# Fitting a helical minibinder to a Streptomyces carboxypeptidase-like regulatory domain

A binder at this site must make its helices fit against β-strands that display mostly small or β-branched side chains: alanine, threonine, valine and isoleucine. Polar and charged loops border the strands. The chemical problem is to cover this modest nonpolar surface while accommodating the groups at its rim, which would otherwise be satisfied by water.

The target is a carboxypeptidase-like regulatory domain-containing protein from Streptomyces, and the sequence used may represent just one domain of it.

Target sequence: MGSGALRKSTEAEPQAAYASAEGAPAPVPATSGPSIDGQVRDAEGTGVDGATLTLISQTGRQLGRTVTRSDGWYSMPTPGSGSYVLTAAADGHQPRAATLEVGEEPLAYDVLLAGTSGPDDEDVSRAR

Starting binder, 80 residues: SMKDVMKEFLRPVKGEVKRKIDKLIDEAWDAFQKGDQERHEKIAKELLKVLKENEKFKQYFEPIVIMVEAMIKNIEEQNN

In silico complex, binder last:
């Protein structure tokens, strides 16, 4: 429920010394790897709401899935540094994939989804 | 799984090429599930070849190519 309202201010504002980093170095147990964060945009540069991103390991395992917020923003946790495939898909858009190398720091990555050119005729209200 | 994602991307593709790619995806996953790395690598490379040869569906195949290339790279690094 907190989509778009939360925690994106960690390092976005150069005004203060340090961000109020609620995500300070987490304890290590399972999923404390760096995240992949960014925006999914269409060809016009508009954020794509409701796009589904899927993180896949090099061995083909699905590691996680998230959905963009209304402004197209997403955050995908990773299990640690390494090479991953990130896919993105949305209704009306052609899907994309990219191989990403994640280090020890969060990775900023924006995705561009081109629209599909289907027949879209809105005039279907004909009486029989 | 990567298999399911690839099939989602393959959905708009039609005809004989879809059937061929769909079969290769299934066979690659089967080899992966069985731990048959040599068969997995061979099928993944064949899949890549088929995807790259088909210009007609290039825009739908591009993300699948990315996934297959990542899979091949991983296999090759594990083998040698």
């Amino acid at each position: 429920m907190g989509s778009g309202a939360l925690r994106k201010s960690t390092e976005a504002e150069p005004q203060a010394a340090y961000a109020s980093a609620e995500g300070a170095p987490a304890p290590v147990p399972a999923t404390s790897g760096p995240s992949i964060d960014g925006q999914v945009r269409d060809a016009e540069g508009t954020g794509v709401d409701g796009a589904t991103l899927t993180l896949i390991s090099q061995t083909g395992r699905q590691l996680g899935r998230t959905v963009t917020r209304s402004d197209g923003w997403y955050s995908m946790p990773t299990p640690g540094s390494g090479s991953y495939v990130l896919t993105a898909a949305a209704d009306g858009h052609q899907p994309r994939a990219a191989t990403l190398e994640v280090g020890e720091e969060p990775l900023a990555y924006d995705v561009l989804l081109a629209g599909t050119s289907g027949p879209d005729d809105e005039d279907v209200s004909r009486a029989r | 799984s990567m298999k399911d994602v690839m099939k989602e991307f393959l959905r708009p593709v039609k005809g004989e090429v879809k059937r061929k790619i769909d079969k290769l995806i299934d066979e690659a996953w089967d080899a992966f599930q069985k731990g048959d790395q040599e068969r997995h690598e061979k099928i993944a490379k064949e899949l890549l070849k088929v995807l790259k040869e088909n210009e007609k569906f290039k825009q739908y195949f591009e993300p699948i190519v990315i996934m297959v290339e990542a899979m091949i790279k991983n296999i090759e690094e594990q083998n040698n």

All structures and changes in binding described here come from computation, not from experiment. Each mutant is made from the best design so far and compared with it.

## Helix 1 and the helices beside it

The first mutant combines Val5 to Ser with Trp29 to Thr. The binder's Val5, in helix 1, rests against target Ile56 and Thr87, while its Trp29, in helix 2, grazes target Gly60. Scored against the target, the pair gives a predicted loss in affinity and is dropped. The mutant cannot be placed on the target with confidence. Both swaps replace nonpolar bulk with a smaller hydroxyl-bearing side chain, which may weaken the interface or the binder's own fold, but their effects cannot be separated.

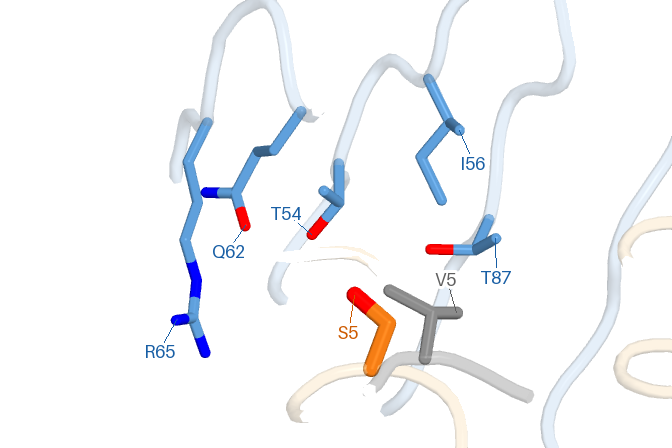
Val5 to Ser near target Thr54, Ile56 and Thr87, with the old side chain in gray, the new one in orange and target residues in blue. Each close-up shows one of several predicted models, with close polar atoms joined by dashes; a bond that most other predictions lack is treated as absent in the text.

One helical turn along, the binder's Phe9 lies against target Thr87 and Pro95. With Phe9 to Lys, predicted binding falls far below that of the starting design, which is retained. Again no reliable bound arrangement emerges. An aromatic ring can cover a proline ring and a threonine methyl group, whereas lysine probably brings a charge that is costly to remove from water.

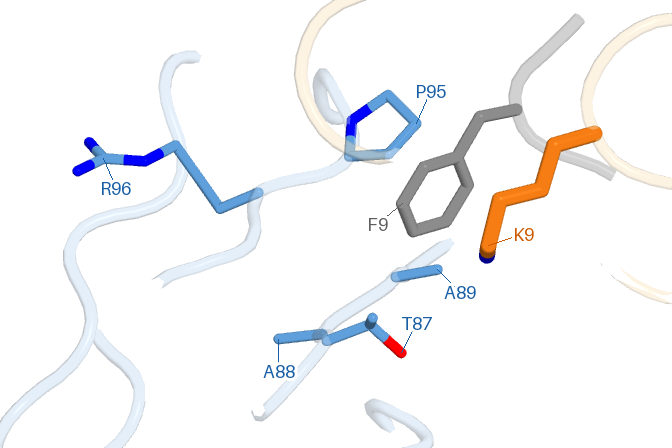
Phe9 to Lys beside target Thr87, Ala89 and Pro95.

The next mutant carries Ala28 to Leu in helix 2 and Ile75 to Phe in helix 4. Neither original residue makes lasting contact with the target. In predicted binding, the advantage goes to the starting design. The new side chains also stay clear of the target, yet contacts change elsewhere. Binder Tyr60 reaches target Gln94, but Val5 leaves Thr87, and the hydrogen bonds from Met2 to Gly60 and from Gln59 to Gln94 disappear. One or both larger residues may disturb how the helices fit together.

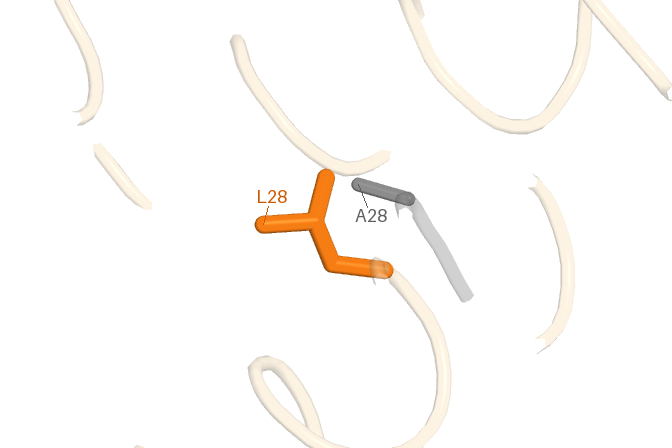
Ala28 to Leu, with no target residue near enough to be drawn.

## The face against target residues 95 to 98

The binder's Pro63 sits within helix 4, against target Pro95, Arg96 and Ala97. The swap Pro63 to Ala brings a predicted gain in affinity and is carried forward. Alanine touches the same residues, but the binder shifts, bringing its Phe9 against target Ala89 and its Tyr60 against Thr116. Proline lacks the amide hydrogen needed for helical hydrogen bonding. Alanine supplies it while remaining small, which plausibly lets the helix settle more comfortably on the target.

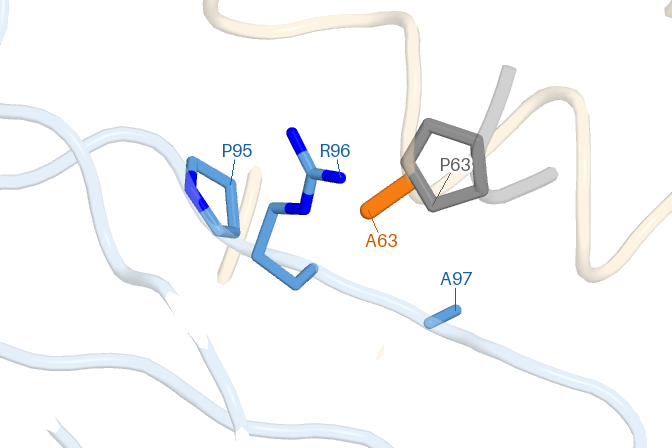
Pro63 to Ala opposite target Pro95, Arg96 and Ala97.

On the following turn, binder Ile66 meets target Ala97 and Ala98. Ile66 to Trp sends predicted binding sharply down relative to the best design so far, and the swap is discarded. The model finds no trustworthy placement for this mutant. A helix lying close over alanines probably has too little clearance for an indole ring.

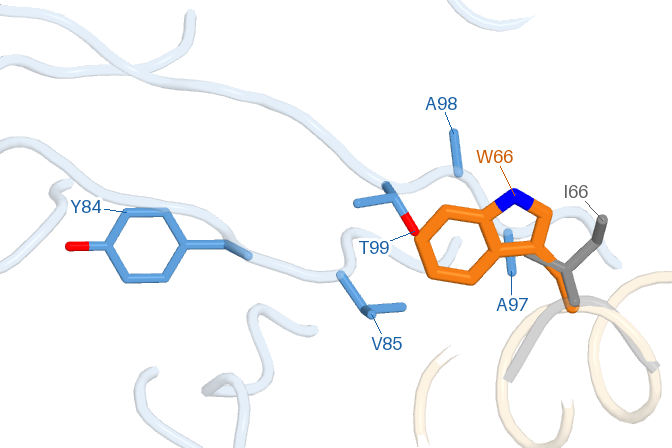
Ile66 to Trp, with the mutant laid onto the earlier design's pose, near target Val85, Ala97, Ala98 and Thr99.

Another mutant pairs Ile66 to Val, at the same contact with the target's alanines, with Ile21 to Val, at a helix 2 position that has no persistent target contact. The predicted advantage lies with the mutant, and both swaps are kept. Val66 still touches Ala97 and Ala98, and Val21 remains off the interface. Limited room at position 66 would fit both this result and the tryptophan result, although the gain could equally come from position 21.

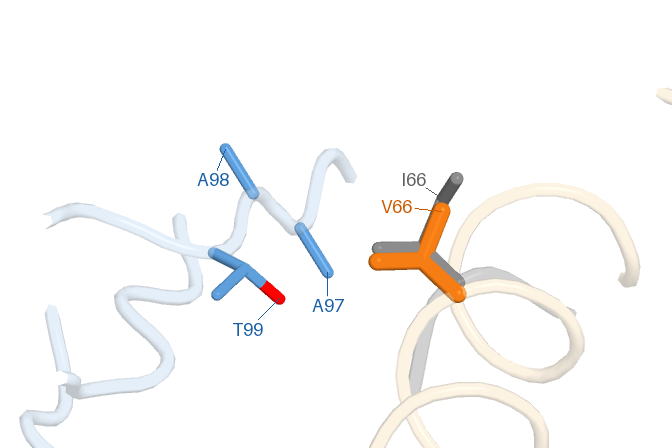
Ile66 to Val beside target Ala97, Ala98 and Thr99.

## The end of helix 1 and the adjoining loop

In the best design so far, binder Phe9 covers target Thr87, Ala89 and Pro95. Scoring Phe9 to Ser gives a large predicted loss in affinity, so phenylalanine stays. Ser9 still touches Pro95 and makes a backbone hydrogen bond to Gln94, but it reaches neither Thr87 nor Ala89. The binder shifts, gaining contacts with target Pro95 and Ala97 while its Met2 loses Gly60 and its Val5 loses Ile56. Together with the lysine mutant, this suggests that a broad nonpolar side chain at position 9 holds helix 1 in place.

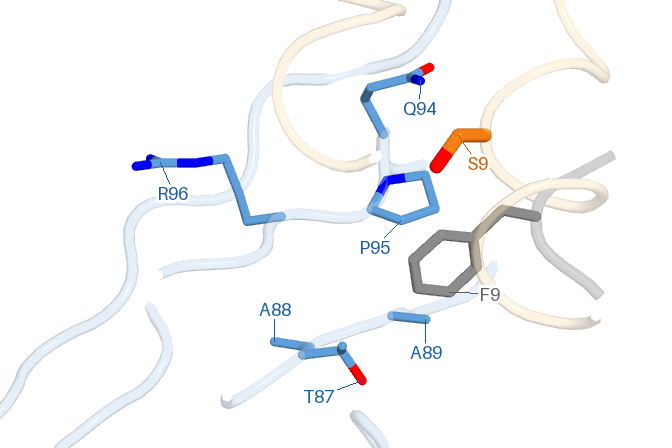
Phe9 to Ser among target Thr87, Ala89, Gln94 and Pro95.

The binder's Pro12, in the loop after helix 1, only brushes target Val124. With Pro12 to Lys, predicted binding rises far above that of the best design so far, and the swap is adopted. Lys12 makes only glancing contact with target Glu122. Elsewhere, binder Trp29 settles against Gly60, Tyr60 against Pro95 and Met67 against Ala97, while Phe9 gives up Ala89. Attraction to the target's acidic stretch around Asp120 and Glu122 could contribute, as could a freer loop backbone. The slight direct contact does not by itself explain so large a gain.

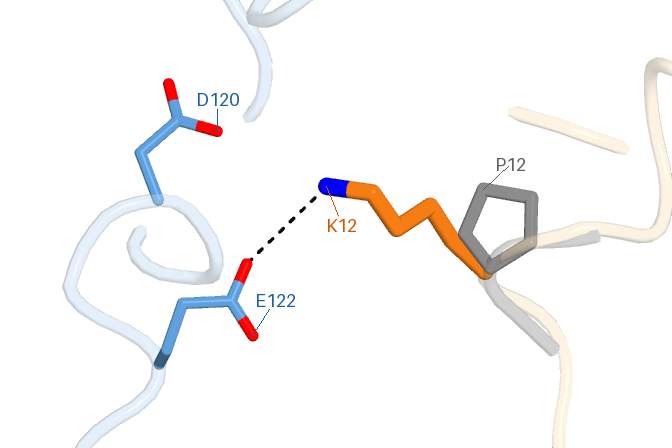
Pro12 to Lys near target Asp120 and Glu122.

Lys14, in the same binder loop, has no steady partner on the target. Lys14 to Arg ends in an approximate tie in predicted binding, and lysine is retained. Arginine preserves the positive charge and likewise finds no partner. Binder Met67 loses its contacts with target Thr87 and Ala97, apparently at little cost.

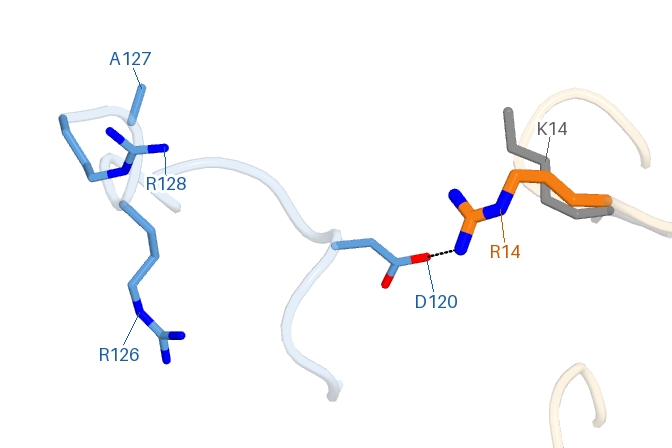
Lys14 to Arg, with target Asp120, Arg126 and Arg128 nearby.

## The polar rim

The binder's Phe32, in helix 2, leans against Thr59 in a target loop. Phe32 to His produces a predicted loss in affinity and is set aside. Histidine forms a hydrogen bond to the Thr59 backbone in place of the nonpolar contact. Binder Glu77 loses its hydrogen bond to target Gln58, and Met67 leaves Thr87 and Ala97. A new hydrogen bond must repay the cost of displacing water from both partners, and this one probably does not make up for the phenyl ring.

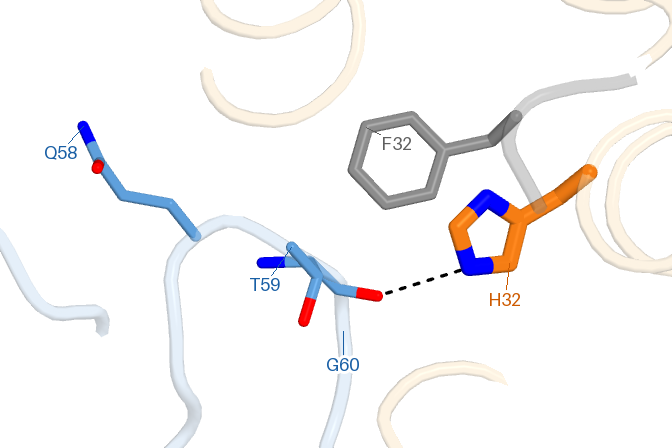
Phe32 to His beside target Gln58, Thr59 and Gly60.

In helix 4, binder Gln59 touches target Gln94 and Thr116 and hydrogen bonds to the backbone of Ser117. Gln59 to Leu leaves predicted binding essentially flat, so the swap is not taken up. Leucine keeps the contacts with Gln94 and Thr116 and makes a backbone hydrogen bond to Gln94, but the bond to Ser117 is gone. Binder Glu62 also bonds to Gln94, while Met67 again loses Thr87 and Ala97. These gains and losses may simply offset one another.

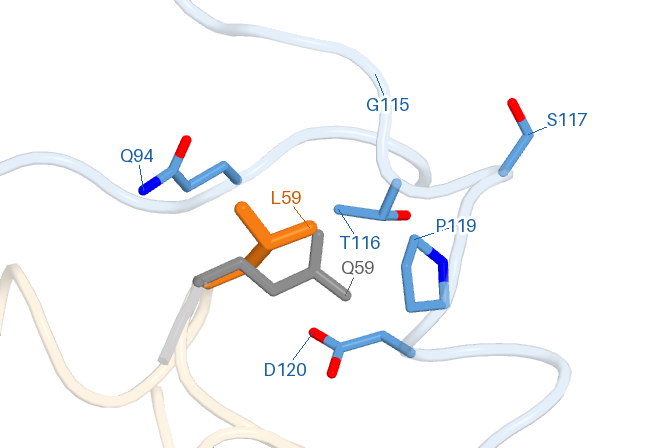
Gln59 to Leu near target Gln94, Thr116 and Ser117.

## The binder's loops and outer edges

Binder Lys12 lies just within reach of target Glu122. For Lys12 to Ala, the predicted advantage goes to the best design so far by a wide margin, and lysine remains. Alanine makes no steady target contact. Binder Trp29 loses Gly60, Phe32 loses Thr59 and Gln59 loses Thr116, although Phe9 regains Ala89, Phe57 reaches Val124 and Gln59 bonds to Gln94. Because alanine also frees the backbone from proline's ring, flexibility alone is unlikely to explain the earlier gain. Lysine's charge or length appears to matter.

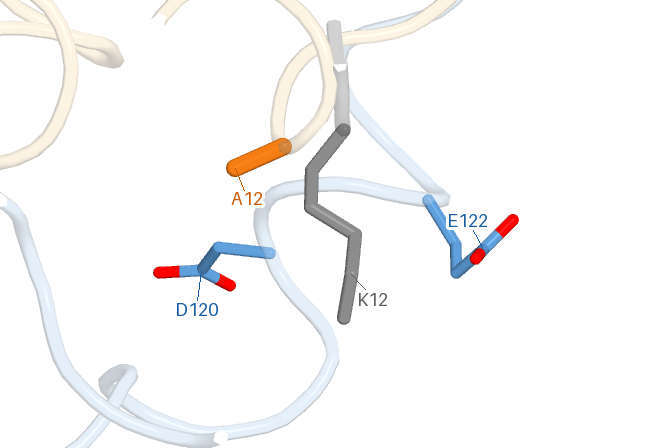
Lys12 to Ala near target Asp120 and Glu122.

At the binder's N-terminus, Ser1 skims target Gly60 and Gln62. The Ser1 to Tyr mutant shows a predicted loss in affinity and is not kept. Tyrosine lies against target Arg61, ordinarily a reasonable partner for an aromatic ring. The contacts offer no clear reason for the loss, but they show that an added contact need not improve a design.

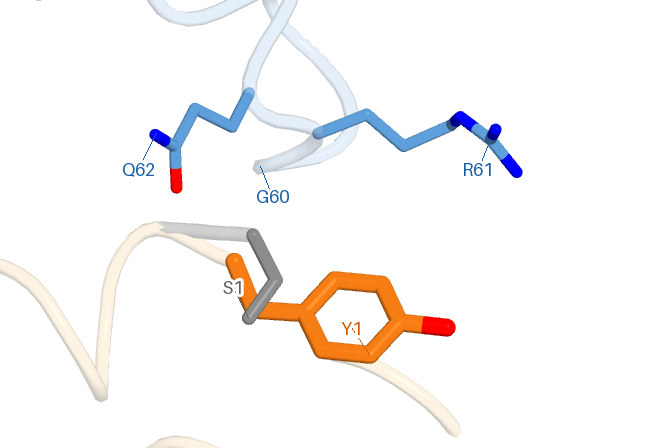
Ser1 to Tyr beside target Gly60, Arg61 and Gln62.

The next swap is Lys14 to Met, at the binder loop position with no steady target partner. Predicted binding drops far below that of the best design so far, which stands. Methionine finds no partner either, but the binder shifts and its Trp29, Phe32 and Gln59 lose Gly60, Thr59 and Thr116, respectively. Since arginine is tolerated, positive charge or polarity may matter here, perhaps through the loop's shape or longer-range electrostatics. No direct contact establishes the cause.

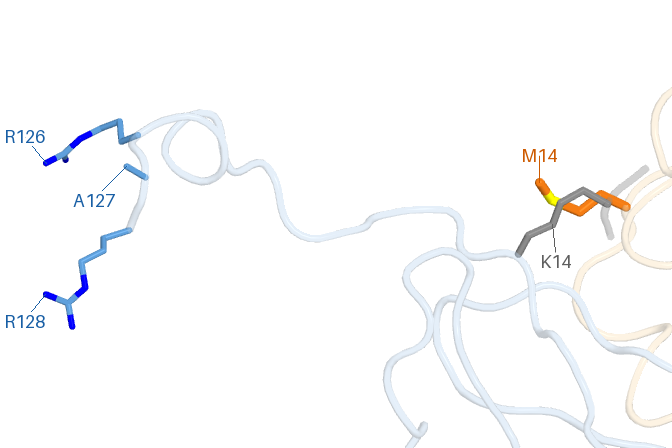
Lys14 to Met, with target Arg126, Ala127 and Arg128 nearby.

Phe57 occupies the binder loop before helix 4 and does not consistently touch the target. Phe57 to Tyr roughly ties with the best design so far in predicted binding, and phenylalanine is left in place. Tyrosine also makes no lasting contact, so its added hydroxyl probably just meets water.

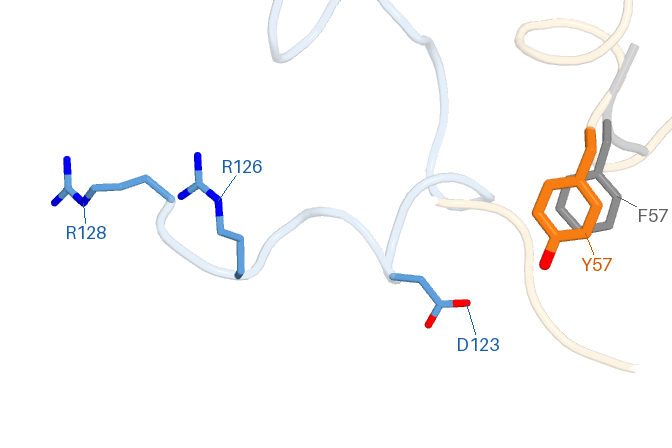
Phe57 to Tyr, with target Asp123, Arg126 and Arg128 nearby.

A further mutant joins Ser1 to Asn with Gln33 to Arg. Binder Ser1 lightly touches target Gly60 and Gln62, and Gln33, in helix 2, grazes Thr59. The pair gives a large predicted loss in affinity and is discarded. Asn1 keeps the same faint contacts, while Arg33 has no steady one. In helix 4, Met67 loses target Ala97, and both Asn74 and Glu77 lose Gln58. A loosened hold on the Gln58 loop may contribute, but neither swap can be singled out.

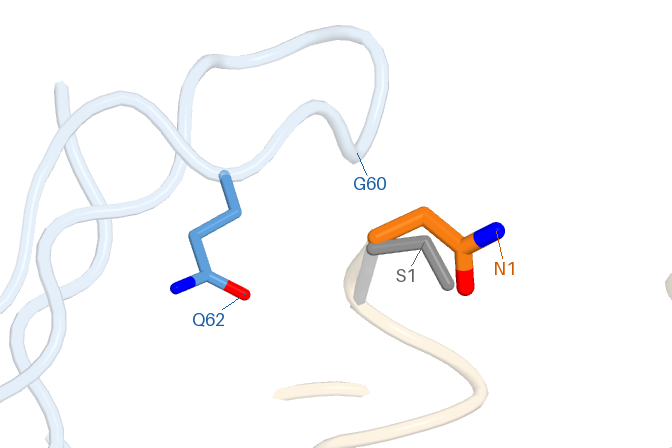
Ser1 to Asn beside target Gly60 and Gln62.

## What the target wants from a binder

The best design overall carries Pro12 to Lys, Ile21 to Val, Pro63 to Ala and Ile66 to Val. Its interface is modelled with confidence, and its predicted binding is far better than that of the starting design.

Final binder: SMKDVMKEFLRKVKGEVKRKVDKLIDEAWDAFQKGDQERHEKIAKELLKVLKENEKFKQYFEAIVVMVEAMIKNIEEQNN

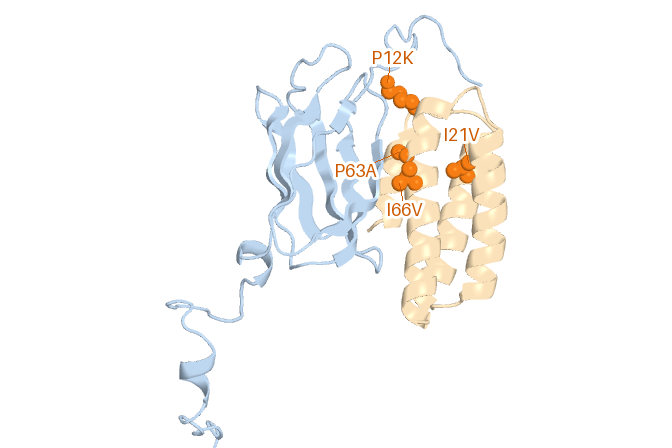
The whole final complex, with the target in pale blue, the binder in pale orange and side chains that differ from the start as orange spheres.

The predictions favor a nonpolar center with side chains sized to the surface. In helix 1, Met2 and Val5 cover target Ile56, and Phe9 spans Thr87 and Pro95, where lysine and serine both fare very poorly. Along helix 4, compact residues suit target Pro95 to Ala98: alanine in preference to proline at 63, and a small branched residue at 66, although valine was tested only together with Val21. In helix 2, Trp29 and Phe32 meet target Gly60 and Thr59, with phenylalanine favored over histidine at 32.

Polar contacts line the modelled rim. Binder Arg11 and Lys73 form salt bridges with target Asp91 and Glu101, and Asn74 and Glu77 hydrogen bond to Gln58, though none of these binder residues was varied. Position 59 accepts glutamine or leucine. In the loop after helix 1, the predictions favor lysine at 12 and lysine or arginine at 14, despite little direct contact.

The changes to avoid, according to the predictions, are polar replacements for the nonpolar contact residues, a bulky ring at position 66 or 1, and removal of the positive charge at 12 or 14.